# Designing a minibinder against a uracil-DNA glycosylase

The target was the G/U mismatch-specific uracil-DNA glycosylase of Undibacterium pigrum.

Target sequence: MGPDSTCNPETWPNIHPMKAPPSTMISSPALLQGFPPVVNAETHTLILGSFPGVASLDAAQYYAYKQNQFWRLVSASLGTDLVVLDYEQRLRGLLAHGIGLWDVFHSCVRTGSLDSAIREGKLNDFSMLQACHPKLRKLCFNGQTAGKMAAYFQEQGYLTAILPSSSPAYAMRSFEEKLQVWQSELQPQ

Starting binder sequence: MSLEENLDILLEKMAIAFEEEIVEFEKAGGDKEKAQKLYEKYEKIFDKHINQFLKESGLEKYIV

Structure prediction before any mutation:
Amino acid sequence: MGPDSTCNPETWPNIHPMKAPPSTMISSPALLQGFPPVVNAETHTLILGSFPGVASLDAAQYYAYKQNQFWRLVSASLGTDLVVLDYEQRLRGLLAHGIGLWDVFHSCVRTGSLDSAIREGKLNDFSMLQACHPKLRKLCFNGQTAGKMAAYFQEQGYLTAILPSSSPAYAMRSFEEKLQVWQSELQPQ
Amino acid sequence: MSLEENLDILLEKMAIAFEEEIVEFEKAGGDKEKAQKLYEKYEKIFDKHINQFLKESGLEKYIV
């Protein structure tokens, strides 16, 4: 028996999947809605990007830009080739390894996780995330931009790490140098 | 302005900047030095927008 229905990821947050719009419609409200988190009861680590890029918004998929190193990095980190799978199977592979996906600004802020904590001075607004995902203890931020909010999440009781960005433009580190950090941080706690 | 309005402004600015970064990255044609300069340029742009959002939303303590 899984979690009760109040913890159903499909109702959390109240966000509809984005459709692949024409490229000229980035500013529409539907394009700016967050992606639902990819998470289940076994998730121990959540990877947080800052904001989905245009290719991801167009495809309604996390990390859809083909030159982004994300899928290769997680595949090598987990010892499972997710790159050859279609998107739905990639998500199942991540979840099977206890890894989830979300974004800091597009989804977390919009769902009120940050806003609720500020307005009421309460940690209770994160209690639903913690109650529905009891094994989730660690947040890994993909790049420094996402990592700007690491202190906020540390205050909420999460372990945090900042990963070298999976962007191919982040060329300061080689793929292997990035992988050392990604592999180390994605281990179960 | 409300937190929601500030967030909408941030998200629009970020979406525009991400699109511009991808276009410029593709023009760099695999040149790693140009790609790294673009990465650094857009990191500053994202940082500026996020800090403005944080200031206007009463979240200044998270500005790094």
């Amino acid at each position: 028996m899984g979690p009760d229905s109040t913890c159903n990821p499909e109702t959390w947050p109240n966000i509809h999947p984005m459709k692949a719009p024409p490229s000229t419609m980035i500013s529409s409200p539907a394009l700016l809605q967050g992606f639902p988190p990819v998470v289940n009861a076994e998730t121990h680590t959540l990877i947080l990007g800052s904001f989905p890029g245009v290719a991801s918004l167009d495809a309604a998929q996390y990390y859809a830009y083909k030159q982004n190193q994300f899928w290769r990095l997680v595949s090598a980190s987990l010892g499972t080739d997710l790159v050859v799978l279609d998107y739905e199977q990639r998500l199942r592979g991540l979840l099977a390894h206890g890894i989830g996906l979300w974004d800091v600004f597009h989804s977390c802020v919009r769902t009120g996780s940050l806003d609720s904590a500020i307005r009421e001075g309460k940690l209770n607004d994160f209690s639903m995330l913690q109650a529905c995902h009891p094994k989730l203890r660690k947040l890994c931020f993909n790049g420094q931009t996402a990592g700007k909010m690491a202190a906020y999440f540390q205050e909420q009781g999460y372990l945090t790490a900042i990963l070298p960005s999976s962007s191919p433009a982040y060329a300061m580190r080689s793929f292997e140098e990035k992988l050392q950090v990604w592999q180390s941080e994605l281990q179960p706690q | 302005m409300s937190l929601e309005e500030n967030l909408d402004i941030l998200l629009e600015k970020m979406a525009i900047a991400f699109e511009e970064e991808i276009v410029e990255f593709e023009k760099a044609g695999g040149d790693k030095e140009k790609a790294q300069k673009l990465y650094e340029k857009y990191e500053k742009i994202f940082d500026k927008h996020i800090n403005q959002f944080l200031k206007e939303s009463g979240l200044e303590k998270y500005i790094v």

All structures and binding outcomes here were predicted by computation, and none was measured.

1. The predicted consequence of V64→N was preserved binding, so the starting design remained the baseline. Valine, at the binder's C-terminus, had only grazed target K148. Asparagine formed a hydrogen bond with that lysine, while binder L11 lost contact with target F105. A bond at an exposed chain end competes with water, which may explain why it added nothing overall.

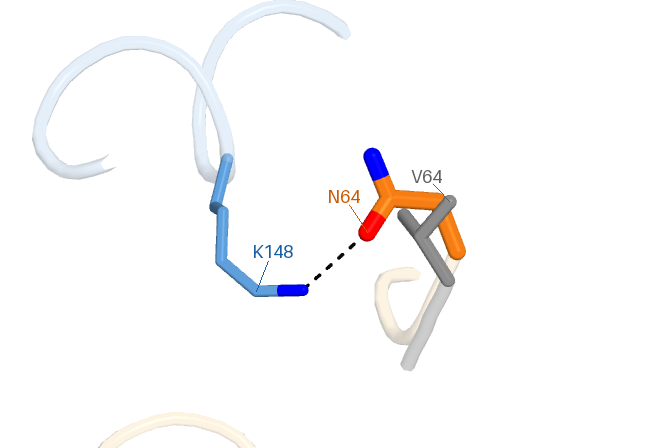
V64→N beside target K148, with the old side chain in gray, the new one in orange and target residues in blue. Only one of the repeated predictions is pictured each time, with dashes for its possible hydrogen bonds; a bond that most other predictions lack is treated as absent in the text.

2. When F46→M was applied, binding was predicted to strengthen. The phenylalanine in helix 2 had hardly reached target T145, whereas methionine rested against it, perhaps because a flexible chain fitted better than a rigid ring. Binder L7 and M14 gained contact with target F105, and L11 lost it. Binder E43 traded its hydrogen bond to target T145 for contact with Q144, and binder Y62 left target M149. This design became the baseline.

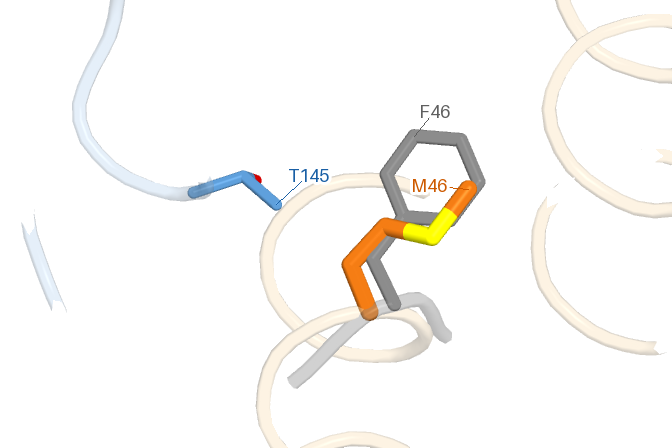
F46→M beside target T145.

3. With A35→V and E40→G, binding was expected to fall far below the baseline. No reliable complex emerged, so the new contacts were unknown. In helix 2, A35 had sat against target A169, and E40 had brushed target M172. Valine may have crowded a close fit, and glycine tends to destabilize helices, but neither swap was tested alone. Both were dropped.

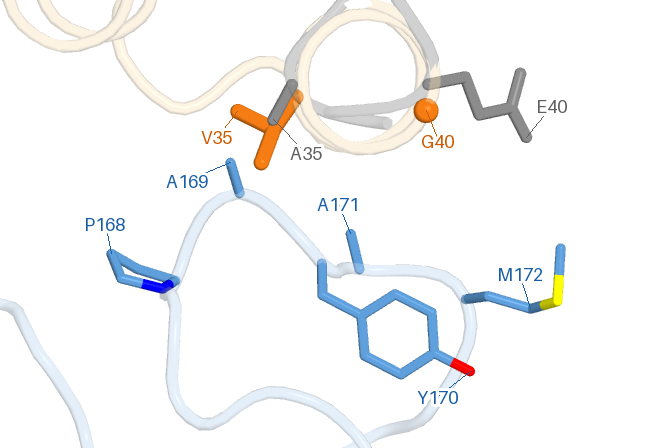
A35→V and E40→G, overlaid on the earlier pose, near target P168, A169, Y170, A171 and M172.

4. E4→K with F25→M likely made a much looser binder, and the baseline stood. Again, the binder could not be placed with confidence. In helix 1, E4 had only skimmed target V109, but F25 had lain against target P168 and A169. Aromatic rings pair well with proline, so losing this one was a plausible cause, although the charge reversal at position 4 could also have mattered.

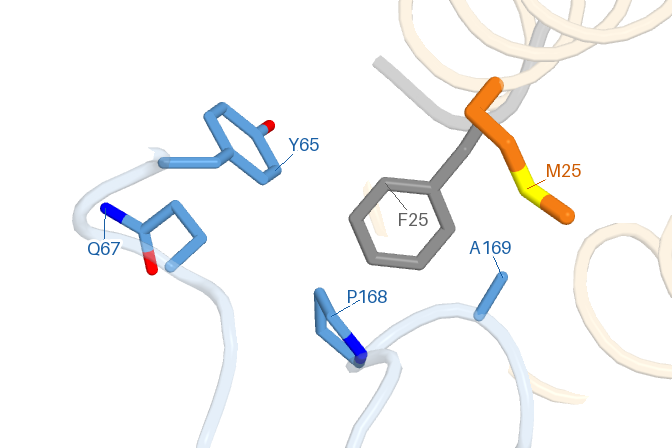
F25→M near target Y65, Q67, P168 and A169.

5. The modelled consequence of A15→L and L59→M was stronger binding. In helix 1, the small A15 had touched target F51, whereas leucine reached target L32, G53, V54 and L57, apparently filling a hydrophobic patch. In the binder's tail, L59 had lacked a steady partner, and methionine met target G121. Binder E4 also settled against target V109. Either swap could have supplied the gain, and both entered the baseline.

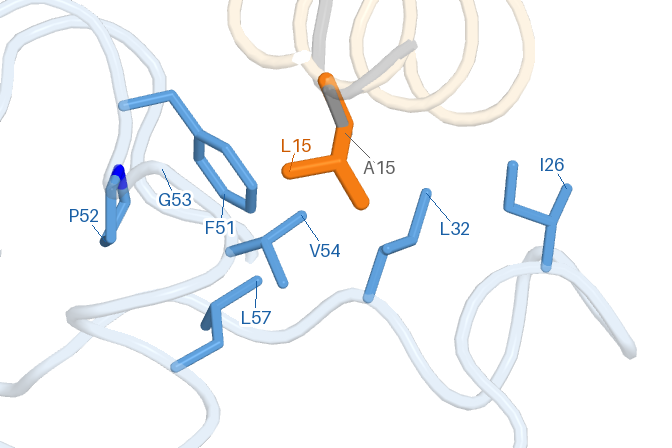
A15→L among target I26, L32, F51, P52, G53, V54 and L57.

6. When L3→I and L11→I were applied to helix 1, the predicted association strengthened. Position 3 gave up target I118 and only grazed G121. Position 11 kept target F51 and exchanged F105 for L32 and S107. Binder M14 gained target F51, while binder E4 and E12 lost target V109 and L32, respectively. Each swap merely moved a side-chain branch, suggesting that shape mattered here. The pair was carried forward.

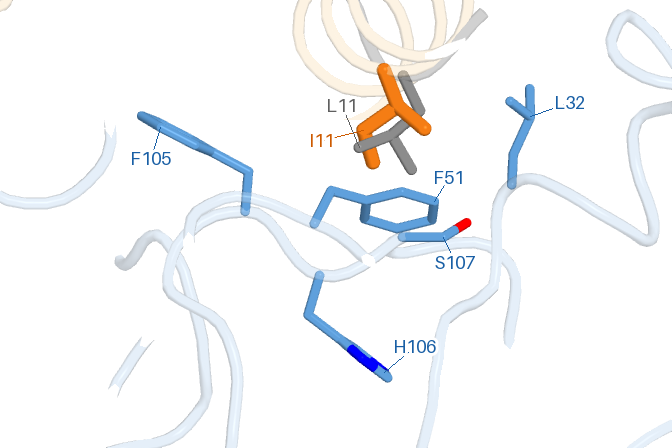
L11→I among target L32, F51, F105, H106 and S107.

7. Once E4→V, F25→Y, M46→Y and L54→Q were combined, binding was expected to drop steeply from the baseline. No trustworthy pose was found. Binder E4 had touched target C108, near the like charge of D115. Binder F25 had covered target P168 and A169, M46 had met target T145, and L54 had met target M149. Placing polar groups at those last positions may have spoiled nonpolar contacts, but the cause could not be isolated. None was kept.

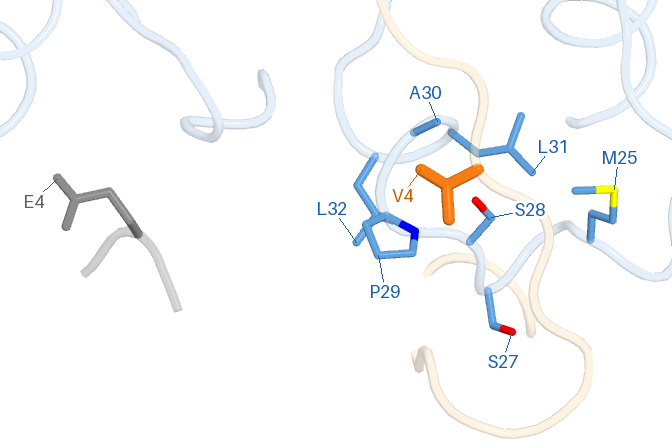
E4→V, overlaid on the earlier pose, near target M25 and the stretch from S27 to L32.

8. Q36→L with E40→I likely made binding far looser, and both were discarded. In helix 2, Q36 had nestled against target A171 and M172 and hydrogen-bonded to their backbone. Leucine, which has no amide, retained only contact with M172. Position 40 lost its faint touch on that residue. Binder F18 gained target G53, but binder E26 and K32 lost contact with target Y65 and A171, respectively. The missing backbone bonds offered the most direct explanation, though not an isolated one.

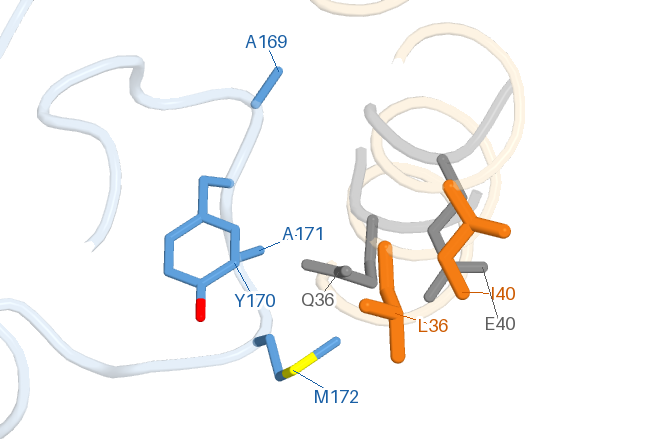
Q36→L and E40→I near target A169, Y170, A171 and M172.

9. The computed consequence of L7→F, I11→V, L54→V and V64→D was greatly weakened binding. Position 7 extended from target F105 to H106 and V109, but the shorter V11 held only target F51, losing L32 and S107. Binder V54 scarcely reached target M149, and D64, like the valine before it, just brushed target K148. Binder I63 gained target K148, while binder M14, L15 and K32 lost target F105, G53 and A171, respectively. The shortened side chains may have left gaps that the new ring could not offset. The baseline was retained.

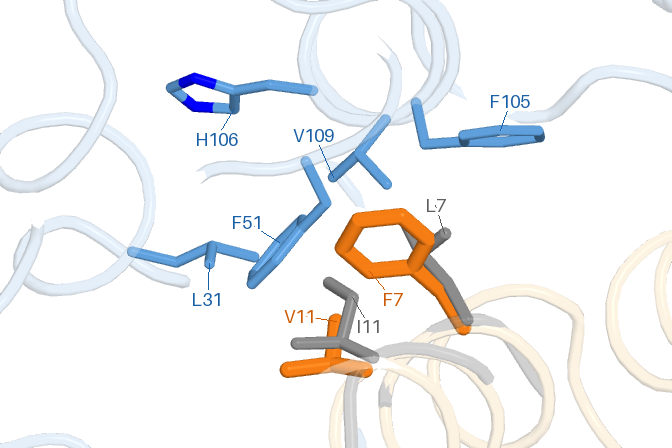
L7→F and I11→V, with the old binder overlaid on the new pose, near target L31, F51, F105, H106 and V109.

10. When I11→W and K32→M were applied, binding was predicted to weaken. Tryptophan kept target L32 and F51 but exchanged S107 for Q33 and G34. Binder position 32, in helix 2, touched target A171 before and after. Binder L10 gained target F51, while binder M14, A35 and E43 lost target F105, A169 and Q144, respectively. The bulky ring may have shifted the binder, although the second swap could have contributed. Neither was kept.

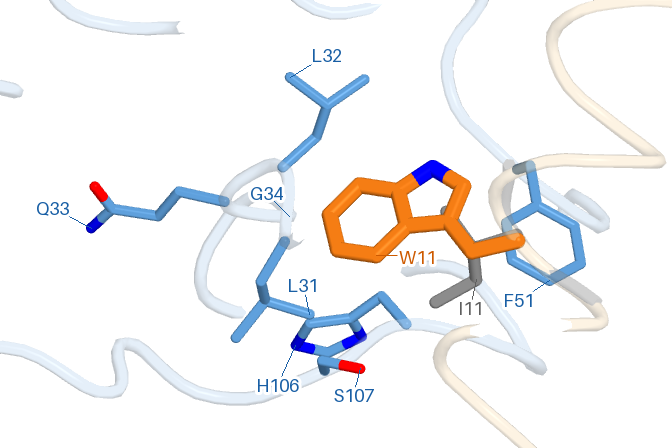
I11→W near target L31, L32, Q33, G34, F51, H106 and S107.

11. With Y39→M and E43→H in helix 2, expected binding lay far below the baseline. Y39 had spanned target S165, A169 and Y170, whereas methionine met Y170 and M172. Position 43 stayed against target Q144. Binder E21 gained target A169, but binder M14, E26 and K32 lost target F51, Y65 and A171, respectively. The broad tyrosine ring may have seated the binder on this target loop in a way a narrow chain could not. The pair was dropped.

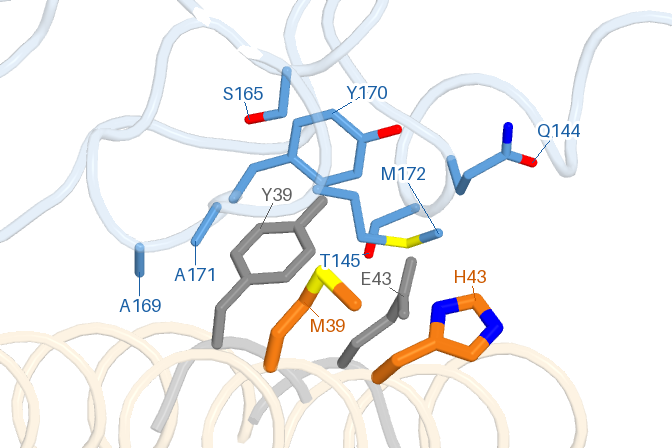
Y39→M and E43→H near target Q144, T145, S165, A169, Y170, A171 and M172.

12. F18→D, E21→M, I22→L and V64→N together likely made a tighter binder than the baseline. In helix 1, F18 had leaned on target F51. Aspartate instead met target G53 and hydrogen-bonded to the backbone of V54, a natural role for a short carboxylate beside an exposed amide. Binder M21 brushed target S167 as well as A169. Position 22 kept target Y65, which binder F25 now also reached, and N64 lost the valine's faint contact with target K148. The backbone bond was an attractive explanation, but was not tested separately. All four swaps joined the baseline.

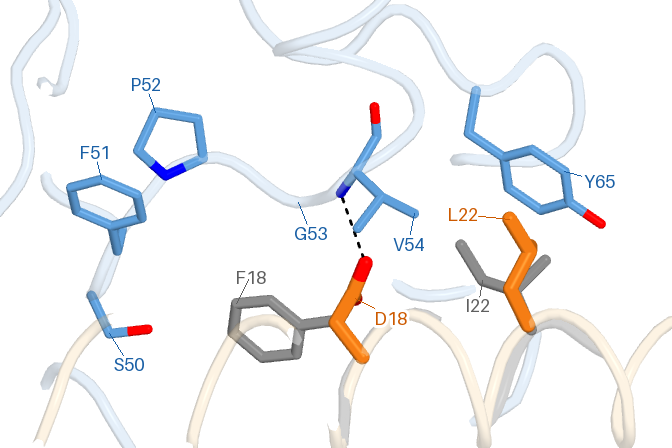
F18→D and I22→L near target S50, F51, P52, G53, V54 and Y65.

13. The predicted consequence of L7→V and M14→L was weaker binding. In helix 1, L7 had rested on target F105, and M14 on both F51 and F105. Their replacements only grazed F105, with L14 also brushing target S50. Binder E4 lost target C108, and D18 lost both target G53 and its bond to the V54 backbone. The shorter side chains apparently lacked the necessary reach, and the baseline stood.

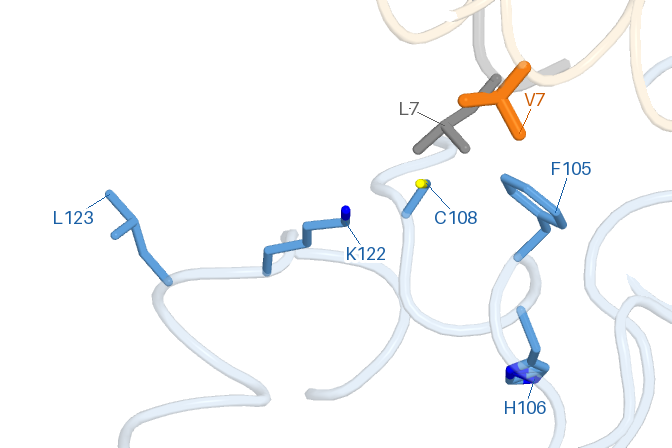
L7→V near target F105, H106, C108, K122 and L123.

14. When V23→I was applied, predicted binding stayed about the same. Neither residue at this helix 1 position made a steady contact with the target, so the extra carbon presumably had nothing to engage. The swap was not kept.

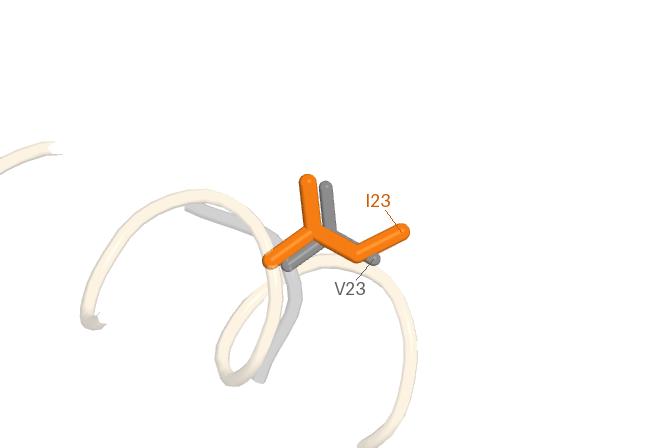
V23→I, with no target residue close enough to be drawn.

15. Once D47→A and E56→K were made in helix 2, binding was expected to stay level with the baseline. Alanine still touched target K148 but could not keep the salt bridge, and position 56 had no steady partner in either form. The backbone of binder N64 bonded to target K148, and binder I3 gained target L114. Binder E4 and I11 lost target C108 and H106, respectively, and D8 lost its hydrogen bond to target S107. The salt bridge thus seemed dispensable or replaceable. Neither swap was adopted.

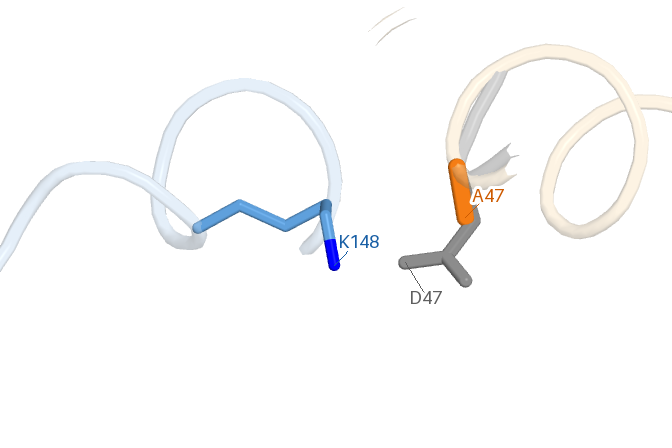
D47→A beside target K148.

16. E43→V likely left the binder neither tighter nor looser. Both side chains at this helix 2 position only skimmed target Q144 and T145, suggesting that the charge contributed little. Binder D8 gained a salt bridge with target R110, while binder I50 lost target T145. The baseline was unchanged.

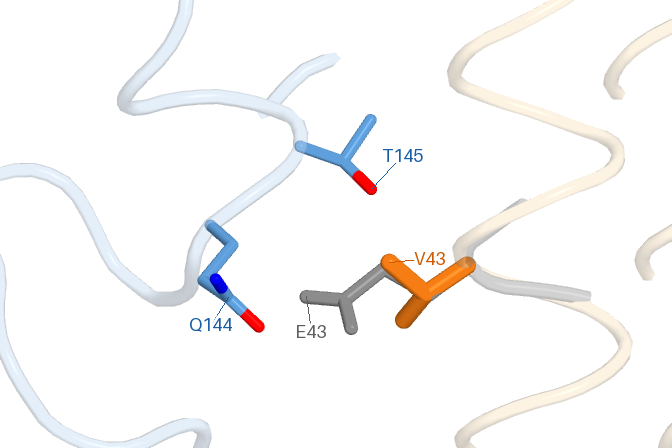
E43→V near target Q144 and T145.

Design 12 was the best overall, with a confidently modelled interface and predicted binding far stronger than at the start. It carried L3→I, L11→I, A15→L, F18→D, E21→M, I22→L, F46→M, L59→M and V64→N.

Final binder sequence: MSIEENLDILIEKMLIADEEMLVEFEKAGGDKEKAQKLYEKYEKIMDKHINQFLKESGMEKYIN

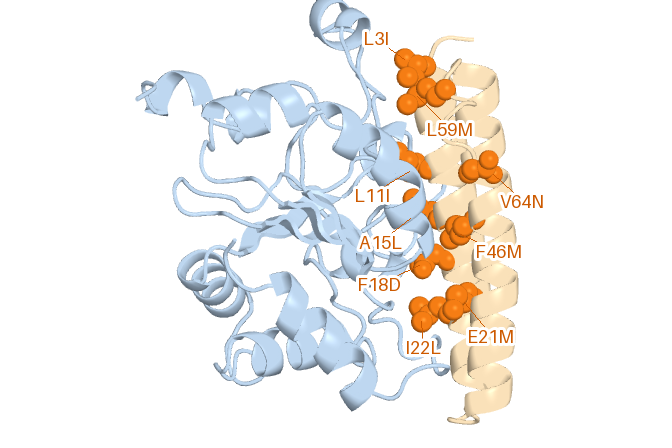
The final complex, with the target in pale blue, the binder in pale orange and side chains that differ from the start as orange spheres.

The predictions favored nonpolar side chains of well-matched length along helix 1: binder L7, L10 and M14 against target F105, and I11, M14 and L15 around target F51. Beside these, they favored D18 bonding to the target V54 backbone, with L22, F25 and E26 meeting target Y65. The target loop from S165 to M172 was best served by aromatic binder residues at 25 and 39, a small one at 35, and a glutamine at 36 bonding to its backbone.

Farther along, the favored design placed nonpolar M46, I50, F53 and L54 across target F105, T145, K148 and M149. Binder D47 and N51 made polar contacts with target K148, and the tail residues M59, K61 and Y62 engaged target Y152 and E155. Binder positions 23, 43, 47, 56 and 64 tolerated the swaps tried in designs with unchanged predicted binding.

The predictions disfavored designs that shortened binder positions 7, 11, 14 or 54, put tryptophan at 11, replaced F25, Q36 or Y39, or combined valine at 35 with glycine at 40. These warnings came from combined swaps, so each was an inference. Only F46→M improved predicted binding on its own.